# Shaping a minibinder against an acyltransferase, side chain by side chain

A tryptophan on a β-strand, next in sequence to a tyrosine, marked the binding site on this target, an acyltransferase from Gammaproteobacteria. A 69-residue minibinder met the site with its N-terminal loop and its first and third helices.

Target sequence: MEVRVDANVTLHPLNQGFANDLFTLTNSNRNFLREWLPWLDQVLTVDDTRHFIETAEKMAATGDAHSFAIVHLGTVCGVTGFNNINQPHHTGSIGYWLAQTHTGQGIATSAVRQLLNIGFTEYTLNRIEIRCALNNRRSRALPERLGFVYEGTLRQAEWLYDRFVDQALYALLKSDYRP

Starting binder sequence: MDFLLFRNFKLFYEFYEKIEEELKKNGRLSEEIVEKLKKEIREEGRKKGAPDYMVQWLHREVDKFSPKN

Computed backbone of the complex, before any changes:
């Protein structure tokens, strides 16, 4: 089901209809995105994007993840969603990325704000997390702007190409949430 | 920001293909095949560093298609 974020931005559950546009977007933004997103090296053809979308669709059907295309003025400009939901513990983890030309416009912040509402209401979550590589200042600015609590550094929690990097752990509880 | 689905989607896809191949043959998974697939998921998941929730998700997917009477 489509989710309205604001006058210019909608979120659409990922489906195979997005395969060509999403592959084109990742391929044209590869150098920008791969600084912190090593999975770009695994997405080499539109078939790789189709396999990712198939996985996203299957996990959405079981409630274990919910991934959305971010559409700004009719153009796919990124992906956001709950990349993992631990249903027994009412905890979700949010991820996001945007095409380079769509950064710095508040689009991801607005999209994630809407996901907070959905997560705490429709998905009955109690706790929503965002994990960012510690040195990824652009990514960390979003949870800080939305009032997430910095809970600590997860030491060497991520393998990034040829090294382990630390992650910053941010969390927001339902009791902290002000719609 | 890292989407874990993107990082591990090939492992996921490969096992789901195996499930579908077995279902194509029999309409459901035999108990023997269910146990074999679960073991393989645990072993490959450990070998490739897959998070526990992904291993558990794949086990639940296998269980959906196990013999039910």
């Amino acid at each position: 089901m489509e989710v309205r974020v604001d006058a210019n931005v909608t979120l659409h559950p990922l489906n195979q209809g997005f395969a060509n546009d999403l592959f084109t977007l990742t391929n044209s933004n590869r150098n920008f995105l791969r600084e912190w997103l090593p999975w770009l090296d695994q997405v080499l053809t539109v078939d790789d994007t189709r396999h990712f979308i198939e996985t996203a669709e299957k996990m959405a059907a079981t409630g274990d993840a919910h991934s959305f295309a971010i559409v700004h003025l009719g153009t796919v400009c990124g992906v956001t969603g709950f990349n993992n939901i631990n249903q027994p513990h009412h905890t979700g983890s949010i991820g996001y990325w945007l095409a380079q030309t769509h950064t710095g416009q508040g689009i991801a912040t607005s999209a994630v704000r809407q996901l907070l509402n959905i997560g705490f209401t429709e998905y009955t979550l109690n706790r929503i997390e965002i994990r960012c590589a510690l040195n990824n200042r652009r990514s960390r600015a979003l949870p800080e702007r939305l009032g997430f609590v910095y809970e600590g550094t997860l030491r060497q929690a991520e393998w990034l190409y040829d090294r382990f990097v630390d992650q910053a752990l941010y969390a927001l509880l339902k009791s902290d949430y002000r719609p | 920001m890292d989407f874990l689905l993107f990082r591990n989607f090939k492992l996921f896809y490969e096992f789901y293909e195996k499930i579908e191949e077995e279902l194509k043959k029999n309409g459901r998974l035999s108990e023997e095949i269910v146990e074999k697939l679960k073991k393989e998921i645990r072993e490959e998941g450990r070998k490739k560093g897959a998070p526990d929730y992904m291993v558990q998700w794949l086990h639940r997917e296998v269980d959906k298609f196990s013999p039910k009477n």

Every structure and every shift in binding described here came from computation, not measurement. Each mutant was built on the working design, meaning the best so far, and compared with it. Target residues are identified as such, and all other residues belong to the binder.

## Helix 3 and the aromatic patch under helix 1

The first mutant carried W57R. In helix 3, W57 lay against target K58, M59 and D64 and hydrogen-bonded to target T62 and D64. Given this edit, the binder was expected to bind worse, so tryptophan stayed. No reliable pose emerged. Arginine might seem a natural partner for an aspartate, but it probably could not replace the broad packing surface of the indole.

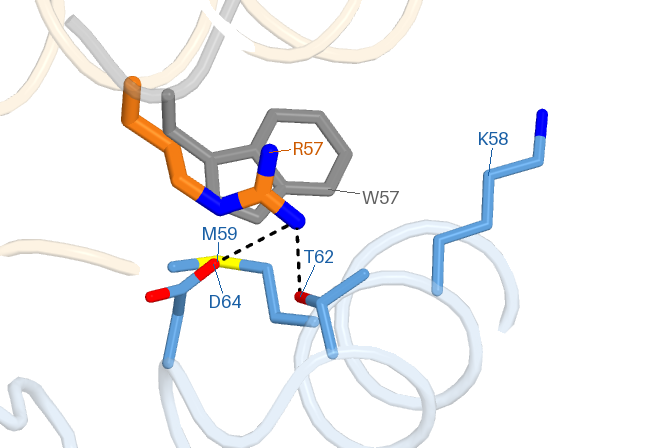
W57R beside target K58, M59, T62 and D64, with the old side chain gray, the new one orange and target residues blue. Here and below, any dashes link polar atoms that lie close in one sampled model; some don't hold up in repeat predictions, and the text doesn't count them.

F6Y changed a helix 1 phenylalanine that rested on target W39 and F52. This variant was a keeper, predicted to bind better, and became the working design. Y6 retained those partners and also packed against and hydrogen-bonded to target W97. The hydroxyl probably supplied a polar link at little cost to the aromatic fit, although L5 lost its contact with target M59 and R7 its hydrogen bond to the backbone of target W159.

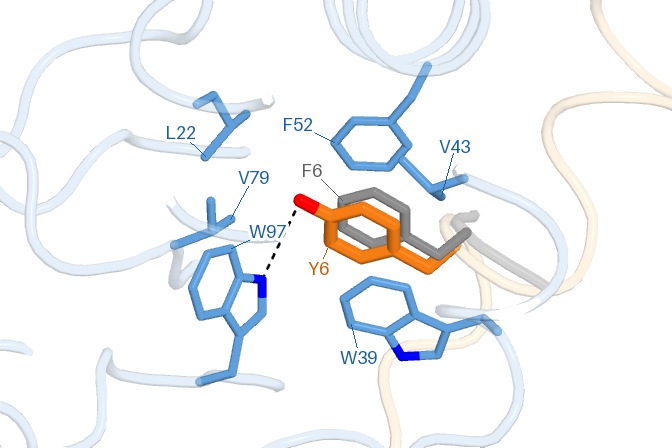
F6Y among target W39, V43, F52 and W97.

## Helix 1 and its flanking contacts

K10I replaced a lysine that packed against target Q42, hydrogen-bonded to its backbone and formed a salt bridge with target D48. Engineered into the working design, the edit greatly loosened predicted binding. The binder could not be placed with confidence, but isoleucine's side chain can make neither polar interaction, a likely reason for the loss.

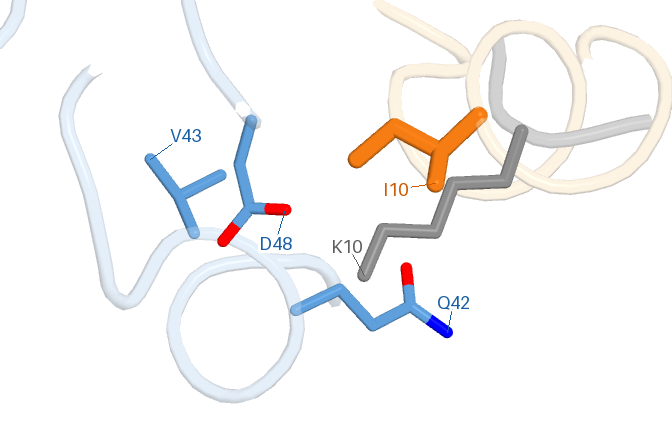
K10I near target Q42, V43 and D48.

M1S+L5P+Y16F altered residues that touched the target at Y96 (M1), at F52 and A56 (L5) and at K58 (Y16). The variant showed sharply reduced binding in the prediction and gave no dependable pose. Proline may have distorted the start of helix 1 or removed useful packing, but its effect was not isolated.

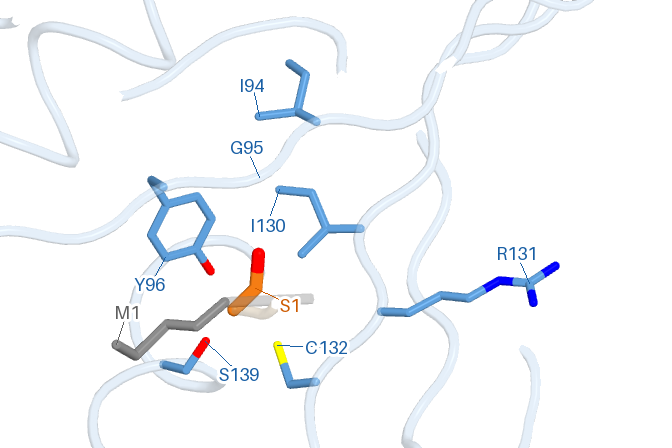
M1S with target G95, Y96, R131 and S139.

In R7H+Y53R+K64H, the outgoing R7 formed a salt bridge with target E158, Y53 leaned on target N84, and K64 only grazed target T62. What happened to computed binding was that it went down. H7 lay against target P38, R53 scarcely reached target N84, and H64 had no lasting contact. Losing the salt bridge, the tyrosine's packing or both could account for the decline.

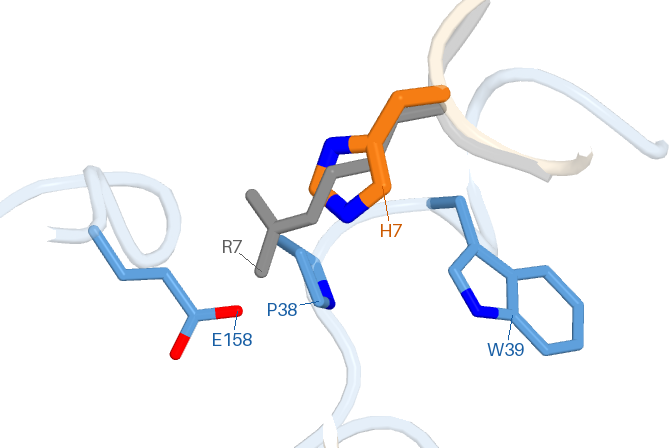
R7H alongside target P38, W39 and E158.

F9I exchanged a ring nestled among target V43, D48, H51, F52 and T55. With this edit, the binder was predicted to bind far worse. I9 reached only target H51 and F52, while K10 and Y13 lost their hydrogen bonds to target Q42 and H51, respectively. The ring apparently both filled a broad space and held its neighbours in position, so hydrophobicity alone was not enough.

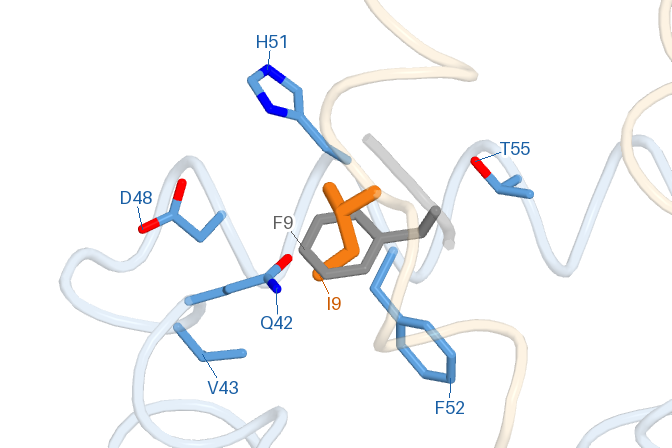
F9I amid target V43, D48, H51, F52 and T55.

K10W again replaced the lysine linked to target Q42 and D48. This variant was one to drop, with weaker modelled binding. Despite its size, W10 found no stable contact with the target. Together with K10I, it suggested that this spot called for a positive charge and a well-placed hydrogen-bond donor more than for nonpolar surface.

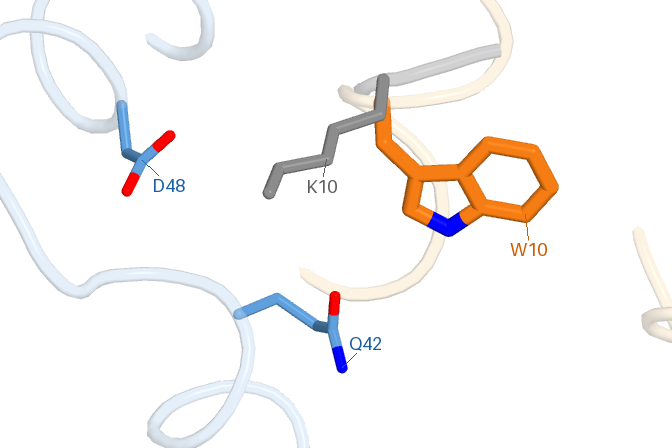
K10W next to target Q42 and D48.

## Along the target helix

Y13L+Y53S+W57V exchanged three aromatic residues. Y13 had hydrogen-bonded to target H51 and packed against it and target E54, Y53 had touched target N84, and W57 had spanned target K58, M59, T62 and D64. Built into the working design, the edits weakened predicted binding. L13 kept the packing without the hydrogen bond, S53 hydrogen-bonded to target N84, and V57 touched only target D64. The smaller footprint at position 57 was a plausible cause, consistent with W57R, though the other edits may have contributed.

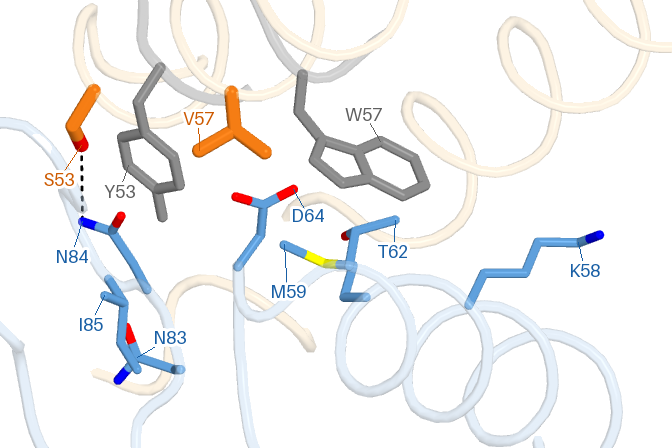
W57V and Y53S with target K58, M59, T62, D64 and N84.

F12V changed a phenylalanine lying across target T55 and M59. The variant showed greatly improved predicted binding and became the working design. V12 touched only target T55, which L5 now reached as well. These small shifts did not readily explain so large a gain. Perhaps the compact side chain let helix 1 settle more comfortably against the target helix.

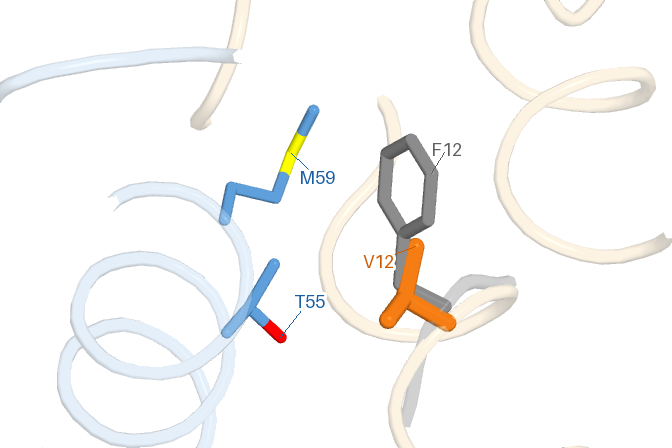
F12V facing target T55 and M59.

## The N-terminal loop and the target strands

M1G+F9N+Y13Q came next. In the working design, M1 contacted target G95, Y96 and I130, and its backbone hydrogen-bonded to target S139. F9 occupied its site around target F52, and Y13 hydrogen-bonded to target H51. As for computed binding, it fell steeply, and no trustworthy pose was found. Removing the F9 ring was a likely contributor, given F9I, and glycine may also have made the terminus too flexible.

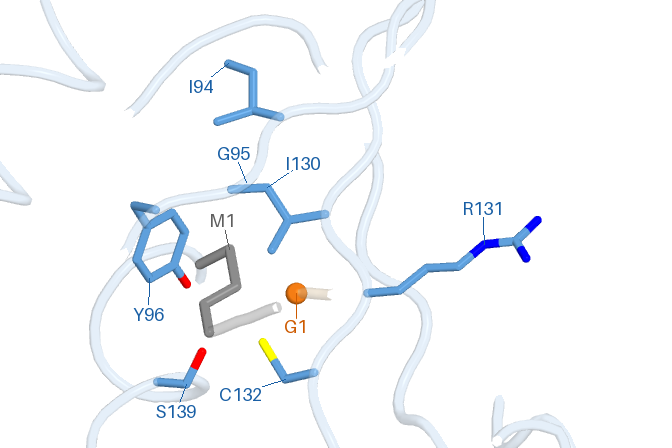
M1G near target G95, Y96, I130 and S139.

M1S+L4S+Y13K replaced the same methionine, a leucine that just brushed target N83, and the tyrosine bonded to target H51. Given these edits, the binder was expected to bind better, and all three were carried forward. S1 hydrogen-bonded to the backbone of target Y96 through both its own backbone and its hydroxyl, and kept the link to target S139. S4 remained marginal, and K13 lay against target H51 without a hydrogen bond.

Pairing with the target strand offered a plausible explanation, but no single edit could take the credit. M1S had also been in the much poorer mutant containing L5P, a reminder that a combination says little about each of its members.

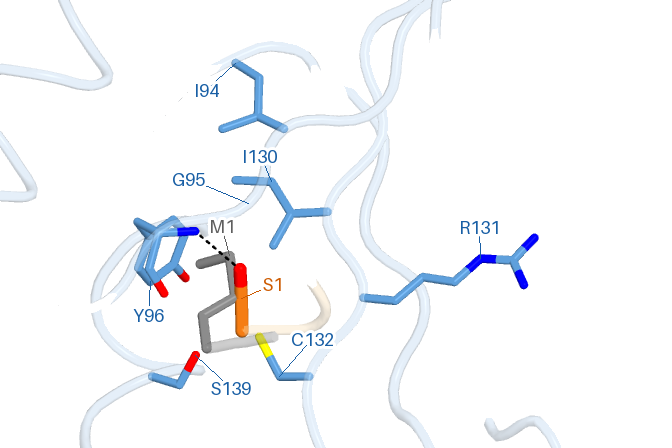
M1S beside target G95, Y96, I130, R131 and S139.

S4A removed the hydroxyl from a serine that hardly met target N83. The variant brought no clear gain or loss in predicted binding, so serine stayed. A4 made equally little contact, suggesting that the hydroxyl mattered little to the interface.

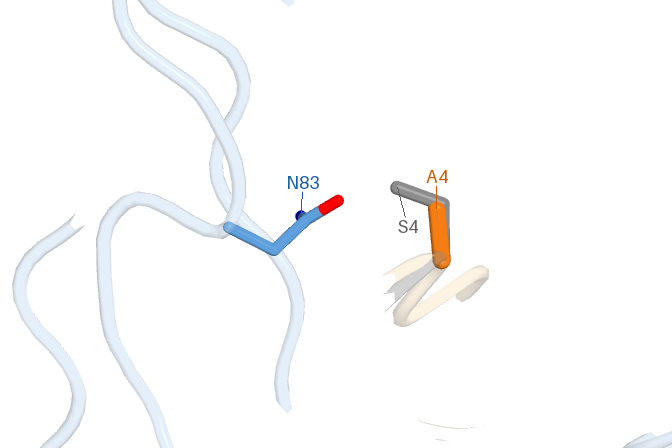
S4A with target N83.

S1M+L5N+Y6F changed the serine paired with target Y96, the leucine on target F52, T55 and A56, and the tyrosine bonded to target W97. Introduced into the working design, the edits severely loosened modelled binding. M1 lay against target L37, Y96 and W97 and made a backbone hydrogen bond with target R131, but the bonds to target Y96 were gone. N5 traded leucine's packing for a hydrogen bond to the backbone of target N83, and F6 no longer reached target W97. Several losses probably added up, outweighing the new bonds.

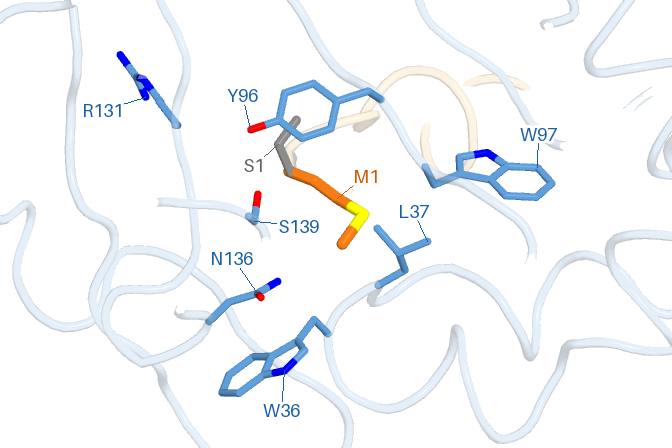
S1M among target L37, Y96, W97, R131 and S139.

## The middle of helix 1 and the polar edges

V12Y replaced the valine resting on target T55. The variant showed much reduced binding in the calculation. Y12 reached target T55 and K58, and Y16 gained a hydrogen bond to the latter, but L5 lost target T55 and R7 lost its salt bridge to target E158. Since valine far outperformed both phenylalanine and tyrosine, a ring here probably pushed the helix out of its preferred seat.

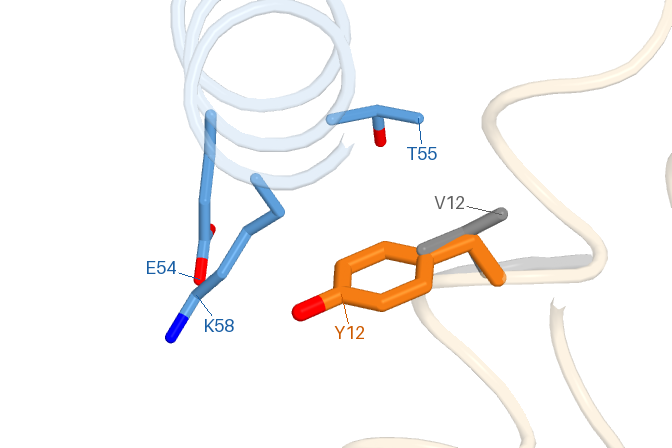
V12Y opposite target E54, T55 and K58.

K13Q+Y16M+Y53N altered residues lying against target H51, K58 and N84, respectively. What predicted binding did was go down. Q13 hydrogen-bonded to target H51 and N53 to the backbone of target D64 and I85, but M16 only skimmed target K58. Y6 also lost target V43, and the R7 salt bridge disappeared. The added hydrogen bonds, which must compete with water, may not have repaid the lost packing and charge pairing.

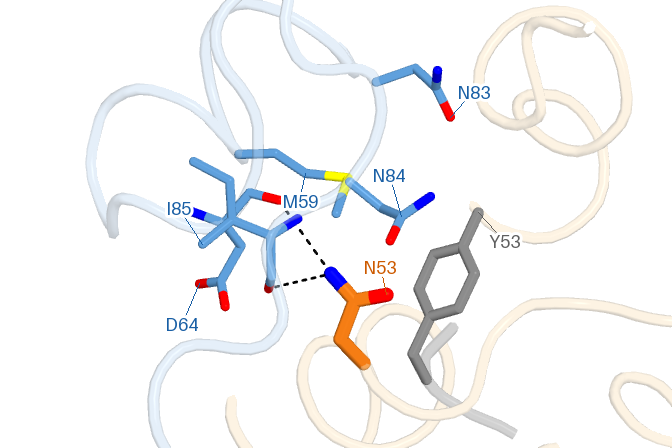
Y53N near target M59, D64, N84 and I85.

D2N neutralized an aspartate that sat near the similarly charged target E158 and used its backbone to hydrogen-bond to target N83 and R131. Given this edit, the binder was expected to bind about as before, and aspartate stayed. N2 hydrogen-bonded to target E158 and kept the backbone bond to target R131, but lost the packing there and the bond to target N83. Relief of the repulsion may have been offset by those losses.

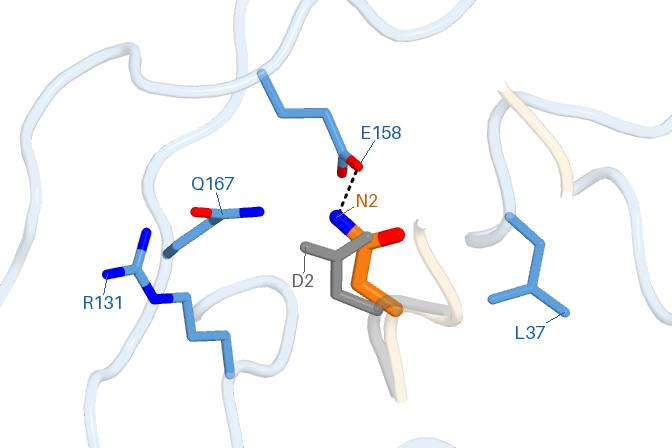
D2N with target L37, R131, E158 and Q167.

## The whole interface

The best design overall carried M1S+L4S+F6Y+F12V+Y13K. It was predicted to bind far better than the start, with a confidently modelled interface.

Final binder sequence: SDFSLYRNFKLVKEFYEKIEEELKKNGRLSEEIVEKLKKEIREEGRKKGAPDYMVQWLHREVDKFSPKN

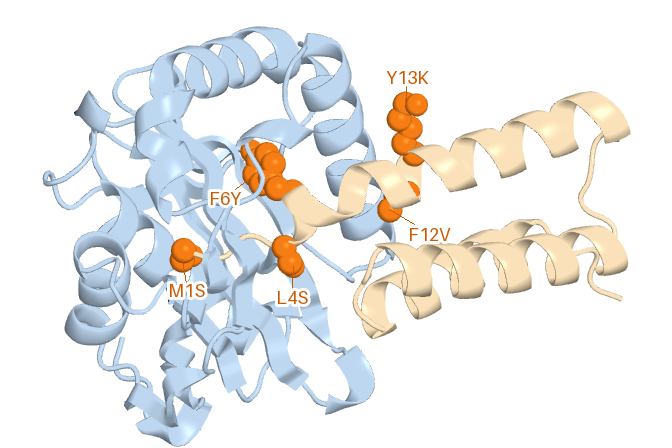
The final complex, with the target pale blue, the binder pale orange and side chains that differ from the start as orange spheres.

The predictions favored an aromatic core on helix 1: tyrosine at position 6 to reach target W97, and phenylalanine at 9 to fill the space around target H51 and F52. They also favored lysine at 10 for target Q42 and D48, compact valine at 12 against target T55, and tryptophan at 57 across target K58, M59 and D64. Single edits supported each of these choices.

Evidence from combinations pointed less firmly to serine at position 1 for the backbone of target Y96, leucine at 5 for target F52, arginine at 7 for target E158, and tyrosines at 16 and 53. F3 against the target strands and R60 paired with target D64 were never varied. Position 2 accepted aspartate or asparagine, position 4 serine or alanine, and the best design had no side-chain hydrogen bond to the target at 13.

The predictions argued against an aromatic ring at position 12, nonpolar replacements at 10, and giving up the rings at 9 or 57. They favored polar contacts added on top of existing packing, as at position 6, over hydrogen bonds gained at the expense of the packing along the helices.